# Substitutions in a nanobody against a STAS/SEC14 domain protein

The starting design was a nanobody modelled against a STAS/SEC14 domain-containing protein from Gammaproteobacteria. All structures and binding effects described here came from computational prediction, not from experiments.

Target sequence: MVHIKLSSRRAIMRVRLIDRLQAGDFSDTVMPAAERLRARHGHIAFLILDVRHFNGWGAVGAFAAQIRFLRHFGRDILRVAVLGPRSWTGAIPAIAALFVSAEVRSFTPAQGIQLRDWIRRS

Starting nanobody: EVQLVESGGGLVQPGGSLRLSCAASDYSIIDYVVGWYRQAPGKGREFVAAIALLDITPYADSVKGRFTISRDNSKNTVYLQMNSLRAEDTAVYYCAADSSYPPSGTYWGQGTQVTVSS

Predicted complex (target, then binder):
């Protein structure tokens, strides 16, 4: 399941991954939201992946859809932040780094101030 | 077109082990997310495990710690090592692949039976 918040003024997309990803989460929800930001701004200034409550992929198609998302938008994403426990702050940034040329940073829940400061200074 | 052939199913006692293989015939498995589903009699098909990119391997909670998915790119084959098998693992196991490129869509193998019985 995914929950999305957009800051259209700043071209920021916050994606919270909750429990298991299903096949439609990226293709039906995240993709259209990213298209709206790119259509308005020509880019996505910040992608924030909140994986604090993420329990993995529920289907082969969910995993494939996430990769297709990164392939389609990766060059248009200027910065990526990953917020979550150590169990995910290795794998998820590594996936993103294969497709984005932008800076990818990881933050634990204890580092929320550092994340907020990075978003502000950007 | 991707074709997937499963092998390695069979009858095994509780606590035993099996290794399933999924061989792809037409494309490199690097460009796909490849994984396993299973279907027990009278139940829907459920996700078991997948592998993509270099070594990203999600598992269903019911198999974590007991099953290990892996691949050998030189043989274009994905493996499912199943240890500590239980009666509830009895199912037809299907290999599945979905492209990391558009268009979306899942290719399925024919399935291989795994039976865990004393």
């Amino acid at each position: 399941m995914v929950h999305i918040k957009l800051s259209s003024r700043r071209a920021i997309m916050r994606v919270r991954l909750i429990d298991r990803l299903q096949a439609g989460d990226f293709s039906d929800t995240v993709m259209p939201a990213a298209e709206r930001l790119r259509a308005r701004h020509g880019h996505i200034a910040f992608l924030i992946l909140d994986v604090r409550h993420f329990n993995g992929w529920g289907a082969v198609g969910a995993f494939a859809a996430q990769i297709r998302f990164l392939r389609h938008f990766g060059r248009d994403i200027l910065r990526v932040a990953v917020l979550g426990p150590r169990s995910w702050t290795g794998a998820i940034p590594a996936i993103a780094a294969l497709f984005v040329s932008a800076e990818v940073r990881s933050f634990t829940p204890a580092q929320g101030i550092q994340l907020r400061d990075w978003i502000r200074r950007s | 077109e991707v074709q997937l052939v499963e092998s390695g199913g069979g009858l095994v006692q509780p606590g035993g082990s099996l290794r399933l293989s999924c061989a792809a015939s037409d494309y490199s498995i690097i460009d796909y997310v490849v994984g396993w589903y299973r279907q027990a009699p009278g139940k829907g098909r459920e996700f078991v495990a997948a592998i993509a990119l270099l070594d990203i391997t999600p598992y269903a909670d019911s198999v974590k710690g007991r099953f290990t998915i892996s691949r050998d790119n030189s043989k274009n084959t994905v493996y499912l090592q199943m240890n500590s098998l239980r009666a509830e693992d009895t199912a037809v196991y299907y290999c599945a692949a979905d492209s990391s490129y558009p268009p979306s869509g899942t290719y399925w193998g024919q399935g291989t039976q795994v039976t865990v019985s004393s």

Residues are numbered sequentially along each chain, not by an antibody scheme.

The nanobody covered a largely hydrophobic patch. Its CDR1 residue V33 rested on the target's helical V60, F63 and A64, while CDR2 residues A52, L53, I56 and P58 spread over target W57, F63, I67, I95, L98 and F99. CDR3 met the target arginines R68 and R71. In the framework, Y37 hydrogen-bonded to the backbone of target V60, F47 lay against target G58 and A59, and D61 formed a salt bridge with target R20.

Each variant was compared with the parent sequence, meaning the best design up to that point.

## 1. V33I

V33I was predicted to destabilize the complex severely. The CDR1 valine had nestled against target V60, F63 and A64, whereas the isoleucine variant could not be placed reliably. Isoleucine adds only one carbon, which suggests little spare room here.

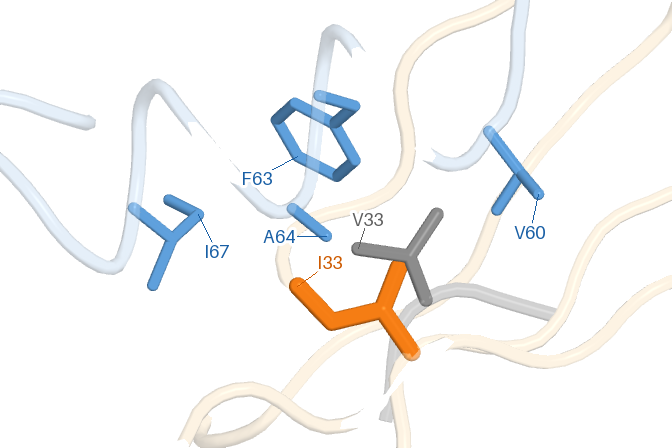
V33I is shown with the old side chain in gray, the new one in orange, and target V60, F63, A64 and I67 in blue. Throughout, dashed lines are the polar contacts of just the one model drawn; a bond that most other predictions lack is treated as absent in the text.

## 2. V33S

V33S was expected to reduce affinity sharply, and it yielded no dependable binding geometry. Small, polar serine probably left the greasy surface of target V60, F63 and A64 poorly covered. With both a larger and a smaller residue faring badly, valine appeared closely matched to the site.

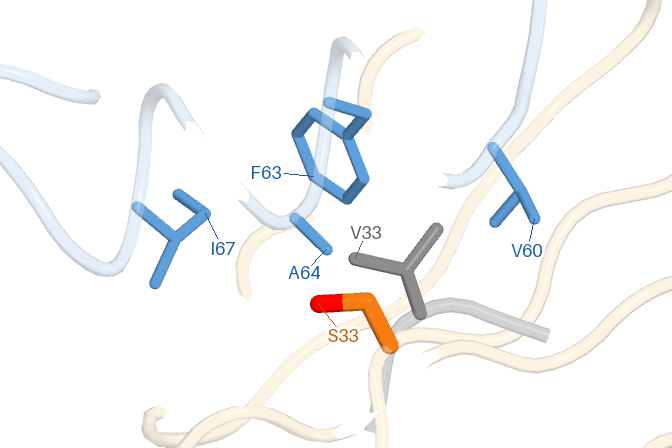
V33S is shown beside target V60, F63, A64 and I67.

## 3. L53F/D98I/S100A

Together, L53F/D98I/S100A were predicted to destabilize the complex greatly, leaving its arrangement uncertain. In the parent, L53 had contacted target I67, L98 and F99, D98 had paired with target R68, and S100 had made a backbone hydrogen bond to target R71. Losing the acid's salt bridge was a plausible cost, but no substitution was isolated.

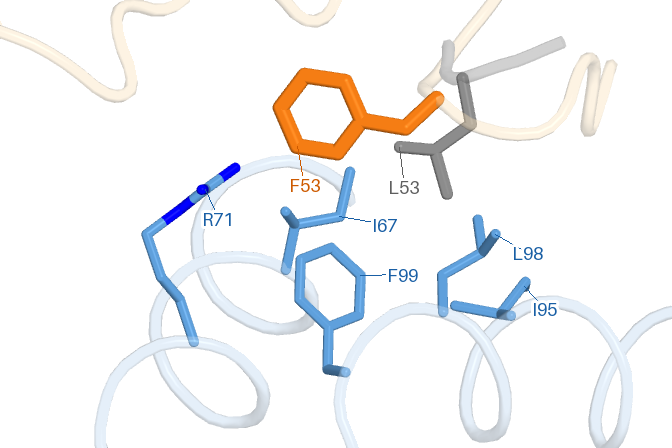
L53F, overlaid on the earlier design's pose, is shown with target I67, R71, I95, L98 and F99.

## 4. V33L/Y101F/P102I

A steep reduction in affinity was expected for V33L/Y101F/P102I, which had no trustworthy docked structure. Leucine enlarged the sensitive position 33, phenylalanine lacked the Y101 hydroxyl that could hydrogen-bond to target R71, and isoleucine replaced a rigid proline beside target R68. Any of these might have contributed.

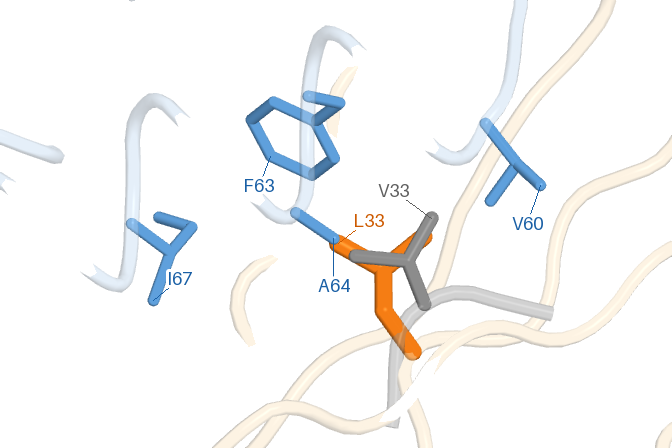
V33L is shown among target V60, F63, A64 and I67.

## 5. G35P

G35P was predicted to destabilize the complex strongly. The glycine had only grazed target V60, and the variant's placement was unresolved. Proline restricts the backbone and removes an amide hydrogen, so it may have disturbed the strand supporting the binder's V33 and Y37.

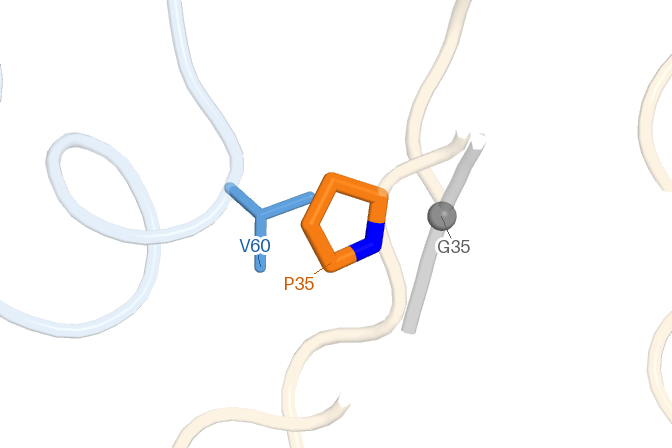
G35P, superimposed on the earlier design's pose, is shown near target V60.

## 6. V33T/A52L/P102S

V33T/A52L/P102S was expected to reduce affinity. Threonine kept valine's contacts with target V60 and F63 but lost A64, and L52 touched target F63 as alanine had. S102 hardly reached target R68, which the binder's P103 now met. Binder F47 also lost target A59, and binder I56 lost target F63, suggesting a looser hydrophobic fit.

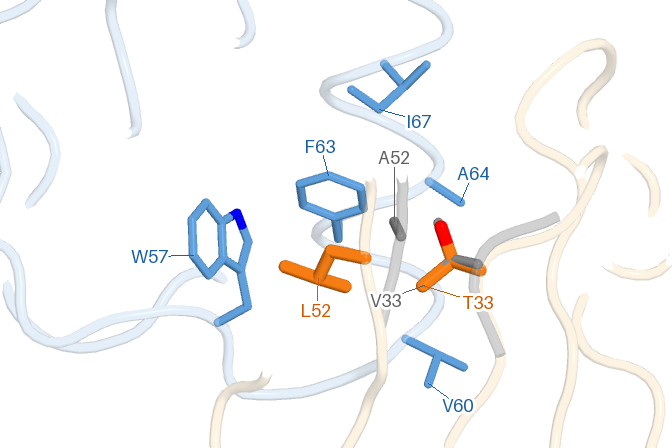
V33T and A52L are shown with target W57, V60, F63, A64 and I67.

## 7. S104Q

For S104Q, the prediction was a heavily destabilized complex with no well-defined orientation. This CDR3 serine had only brushed target R68, so its contacts did not explain the size of the loss. The longer glutamine may have upset the loop's shape.

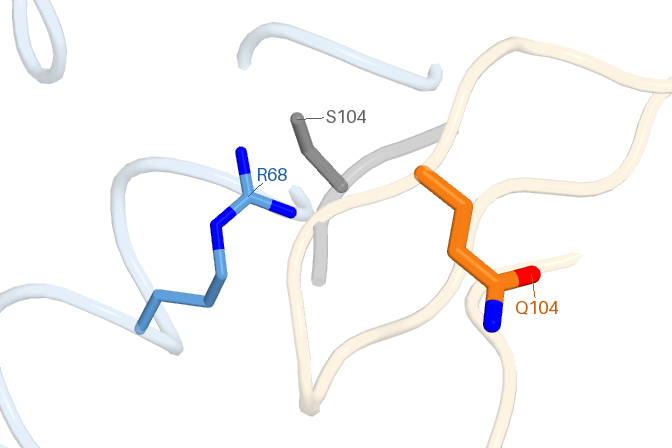
S104Q is shown next to target R68.

## 8. I56F/D98E/P102T

I56F/D98E/P102T was predicted to stabilize the complex. F56 retained isoleucine's contacts with target W57, F63 and I95 and added A91. E98 preserved the salt bridge to target R68, while T102 largely ceded its contact with that arginine to binder P103. Binder L53 lost touch with target L98.

A longer acid or a more flexible CDR3 might have suited R68, though this variant could not separate the effects. It became the parent sequence.

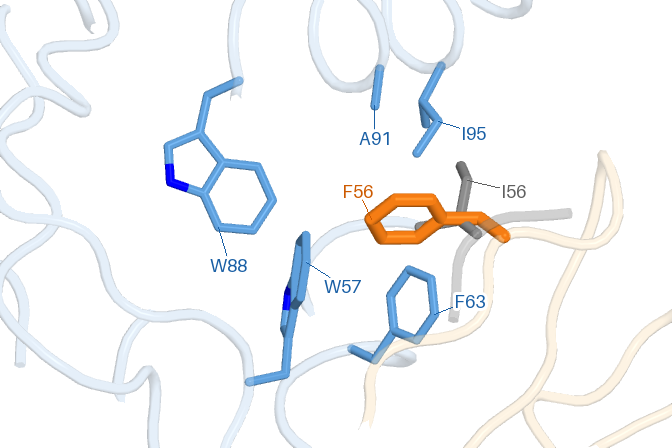
I56F is shown with target W57, F63, W88, A91 and I95.

## 9. F56I

Reverting with F56I was expected to leave affinity essentially unchanged. Isoleucine gave up target A91 but held W57, F63 and I95, and binder L54 picked up target A94. The preceding gain therefore probably owed more to D98E, P102T or both. The parent kept F56.

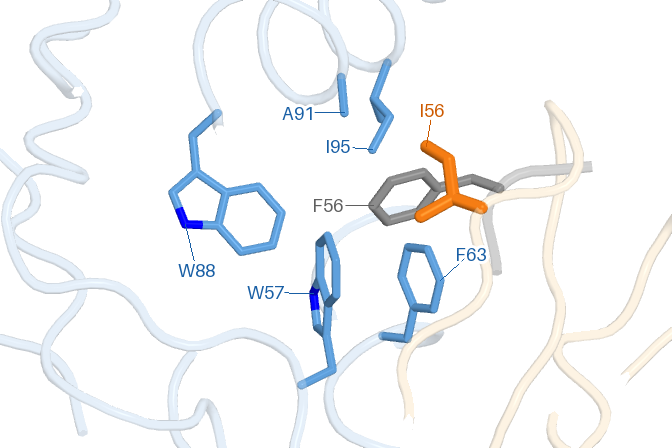
F56I is shown against target W57, F63, W88, A91 and I95.

## 10. L54K

L54K, in CDR2, was expected to enhance affinity. Lysine contacted target L98 as leucine had, and the neighboring binder L53 regained its own contact with that residue. No new salt bridge appeared. Lysine's hydrocarbon stem may have covered the edge of the patch while its charge stayed in water. L54K was carried into the parent sequence.

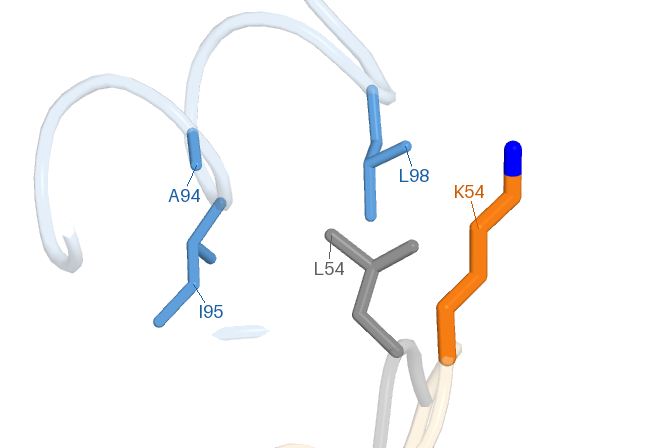
L54K is shown alongside target A94, I95 and L98.

## 11. F56W/E98I/T102I

F56W/E98I/T102I was predicted to destabilize the complex drastically, and no credible pose emerged. Tryptophan added bulk where F56 now lay against target F63 and I95, and T102I altered a residue on the fringe of target R68. As in variant 3, isoleucine at 98 could not form the salt bridge to R68, although accompanying substitutions again obscured the cause.

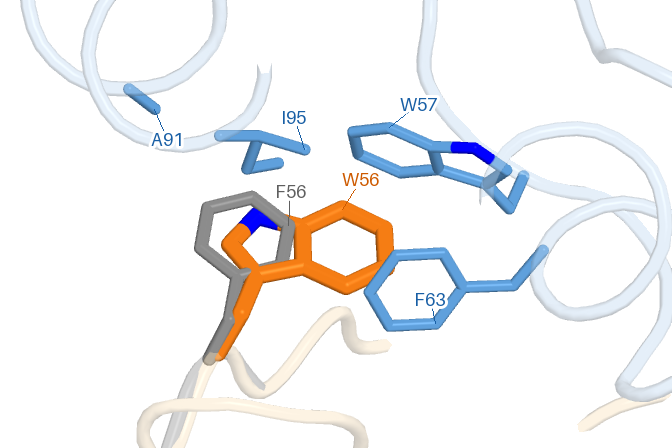
F56W, laid over the earlier design's pose, is shown with target W57, F63, A91 and I95.

## 12. A96M

Affinity was expected to fall markedly with A96M. At the base of CDR3, alanine had scarcely met target V60, whereas methionine pressed against it. Added contact need not help: the longer side chain may have crowded a residue already flanked by binder V33 and Y37.

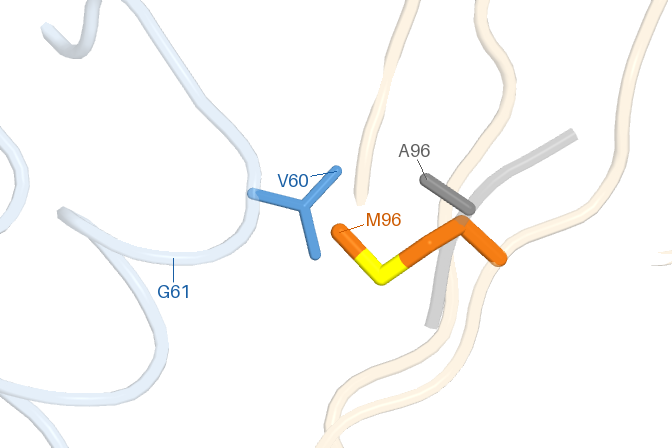
A96M is shown near target V60 and G61.

## 13. V33I/L53H/S99Y

V33I/L53H/S99Y was predicted to destabilize the complex substantially. I33 additionally reached target I67, and Y99 kept the backbone hydrogen bond to target R68. However, H53 retained only target L98, losing leucine's contacts with I67, I95 and F99. Binder K54 lost target L98, and binder S100 lost target I67 and R71. Polar histidine probably suited this hydrophobic surface poorly, but V33I had been costly even alone.

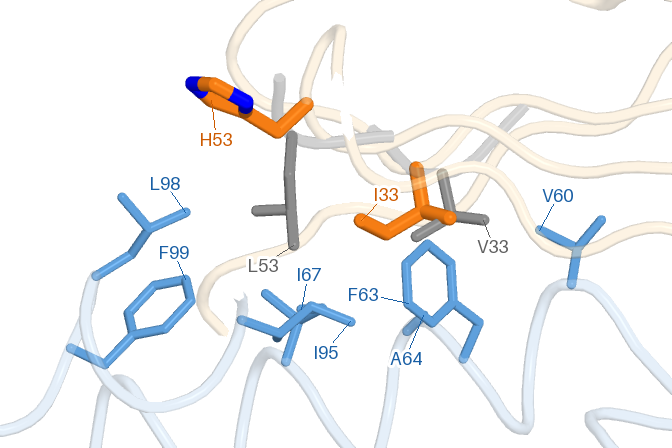
V33I and L53H are shown with target V60, F63, A64, I67, I95, L98 and F99.

## 14. P58L/Y59F/S100E

P58L/Y59F/S100E was expected to reduce affinity. L58 touched target W57 and F63 as proline had, and binder position 59 made no steady contact either way. E100 traded a backbone hydrogen bond to target R71 for a salt bridge, while binder K54 lost target L98. The new charge pair did not secure a net gain, perhaps because losing proline loosened CDR2.

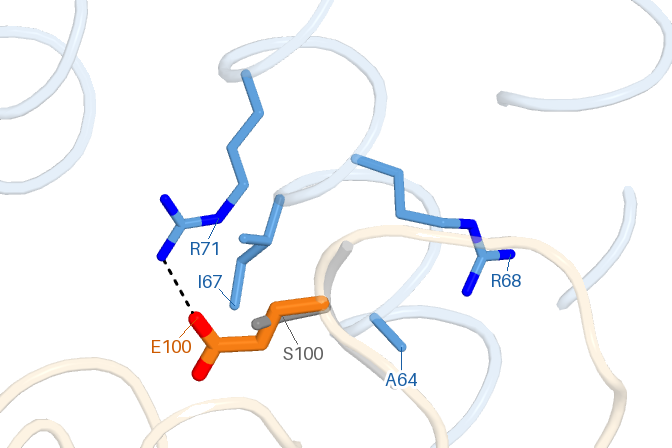
S100E is shown with target A64, I67, R68 and R71.

## 15. I29F/I30T/F56I

The combination I29F/I30T/F56I was predicted to destabilize the complex. Neither CDR1 position contacted the target consistently, before or after, and I56 kept target F63 and I95 while adding W57. Since F56I had been neutral in an earlier parent, the CDR1 substitutions may have acted indirectly through loop shape.

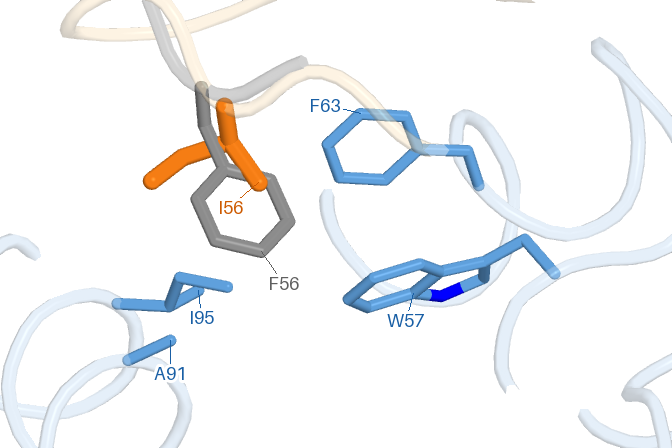
F56I is shown beside target W57, F63, A91 and I95.

## 16. F56Y

A large reduction in affinity was expected from F56Y. Tyrosine stayed on target F63 but exchanged I95 for A94, while binder L53 lost target F99 and binder K54 lost target L98. The added hydroxyl was probably hard to accommodate on this nonpolar surface, shifting the neighboring CDR2 residues.

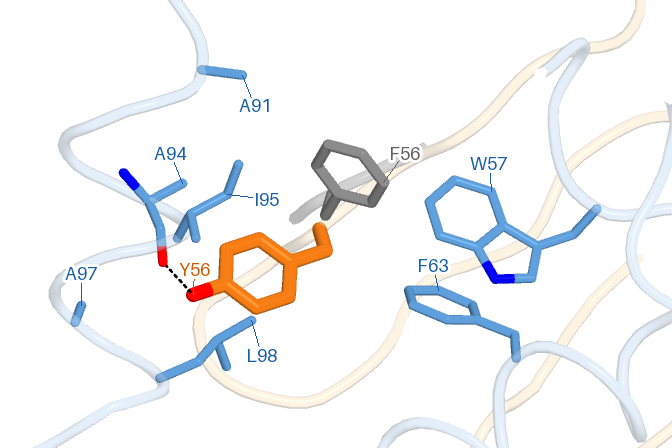
F56Y is shown with target W57, F63, A91, A94, I95, A97 and L98.

## 17. F56L

F56L was expected to reduce affinity, though less than tyrosine. Leucine touched target F63 and I95 just as phenylalanine had, so the contacts offered no explanation. Because isoleucine had been tolerated, shape may have mattered more than aromatic character.

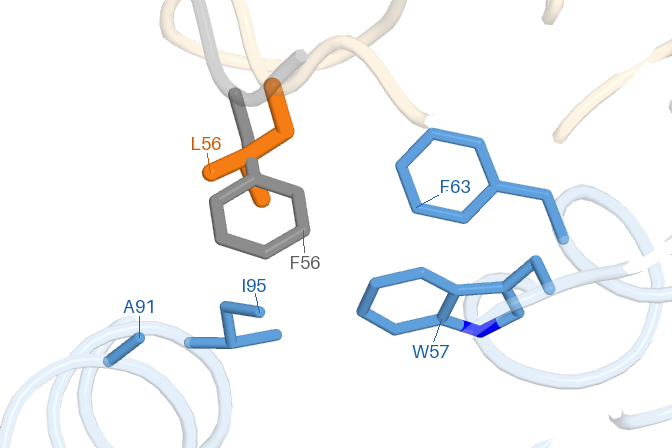
F56L is shown among target W57, F63, A91 and I95.

## 18. A50W

A50W was predicted to destabilize the complex profoundly. This CDR2 alanine had lightly touched target V60 and F63, whereas tryptophan spread over both, plus W57 and A59. Binder E98 gained target G61, but binder F47 lost target G58 and A59, and binder K54 lost target L98. The bulky ring seemed to displace existing packing.

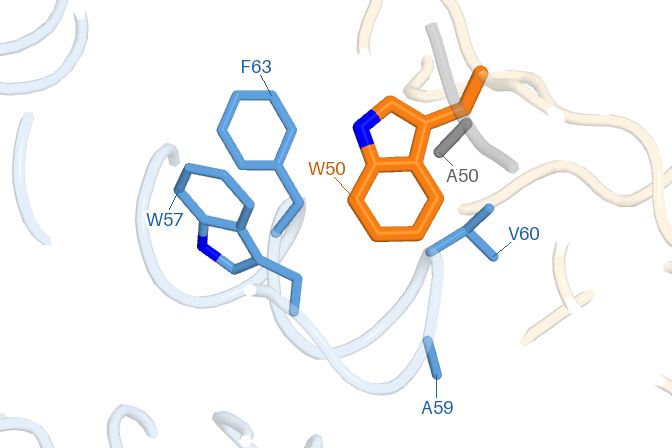
A50W is shown against target W57, A59, V60 and F63.

## What the target wants from a binder

The best design was variant 10, carrying L54K/I56F/D98E/P102T, and it was expected to have much higher affinity than the starting design.

Final nanobody: EVQLVESGGGLVQPGGSLRLSCAASDYSIIDYVVGWYRQAPGKGREFVAAIALKDFTPYADSVKGRFTISRDNSKNTVYLQMNSLRAEDTAVYYCAAESSYTPSGTYWGQGTQVTVSS

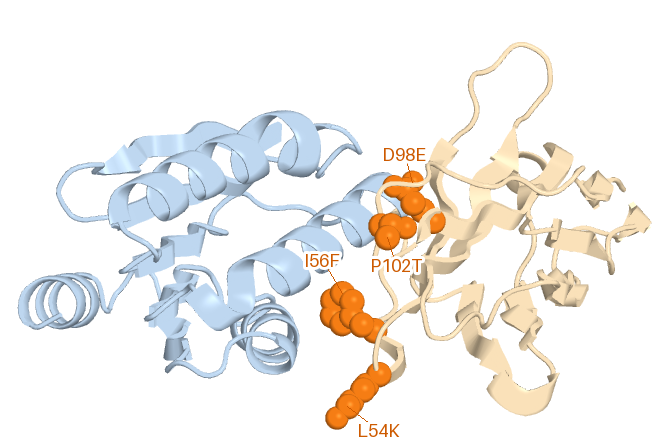
The whole final complex is shown with the target in pale blue, the binder in pale orange, and side chains that differ from the start as orange spheres.

The predictions favored a close hydrophobic fit around target V60 and F63, with valine at binder position 33 and small residues at 35, 50 and 96. In CDR2, they favored L53 against target I67, I95, L98 and F99, lysine at 54, and phenylalanine at 56, where isoleucine was comparable in one parent. Framework Y37, F47 and D61 also carried the interface but were never varied.

Toward the target's R68 and R71, the favored CDR3 offered an acid at 98, backbone hydrogen bonds from S99 and S100, and contacts from Y101 and P103. Glutamate at 98 and threonine at 102 were supported only as a pair.

The predictions argued against resizing V33, adding bulk at 50 or 96, and placing proline at 35, tyrosine or leucine at 56, or glutamine at 104. Polar residues at 53 and loss of the acid at 98 also looked unfavorable, although both were tested only in combinations.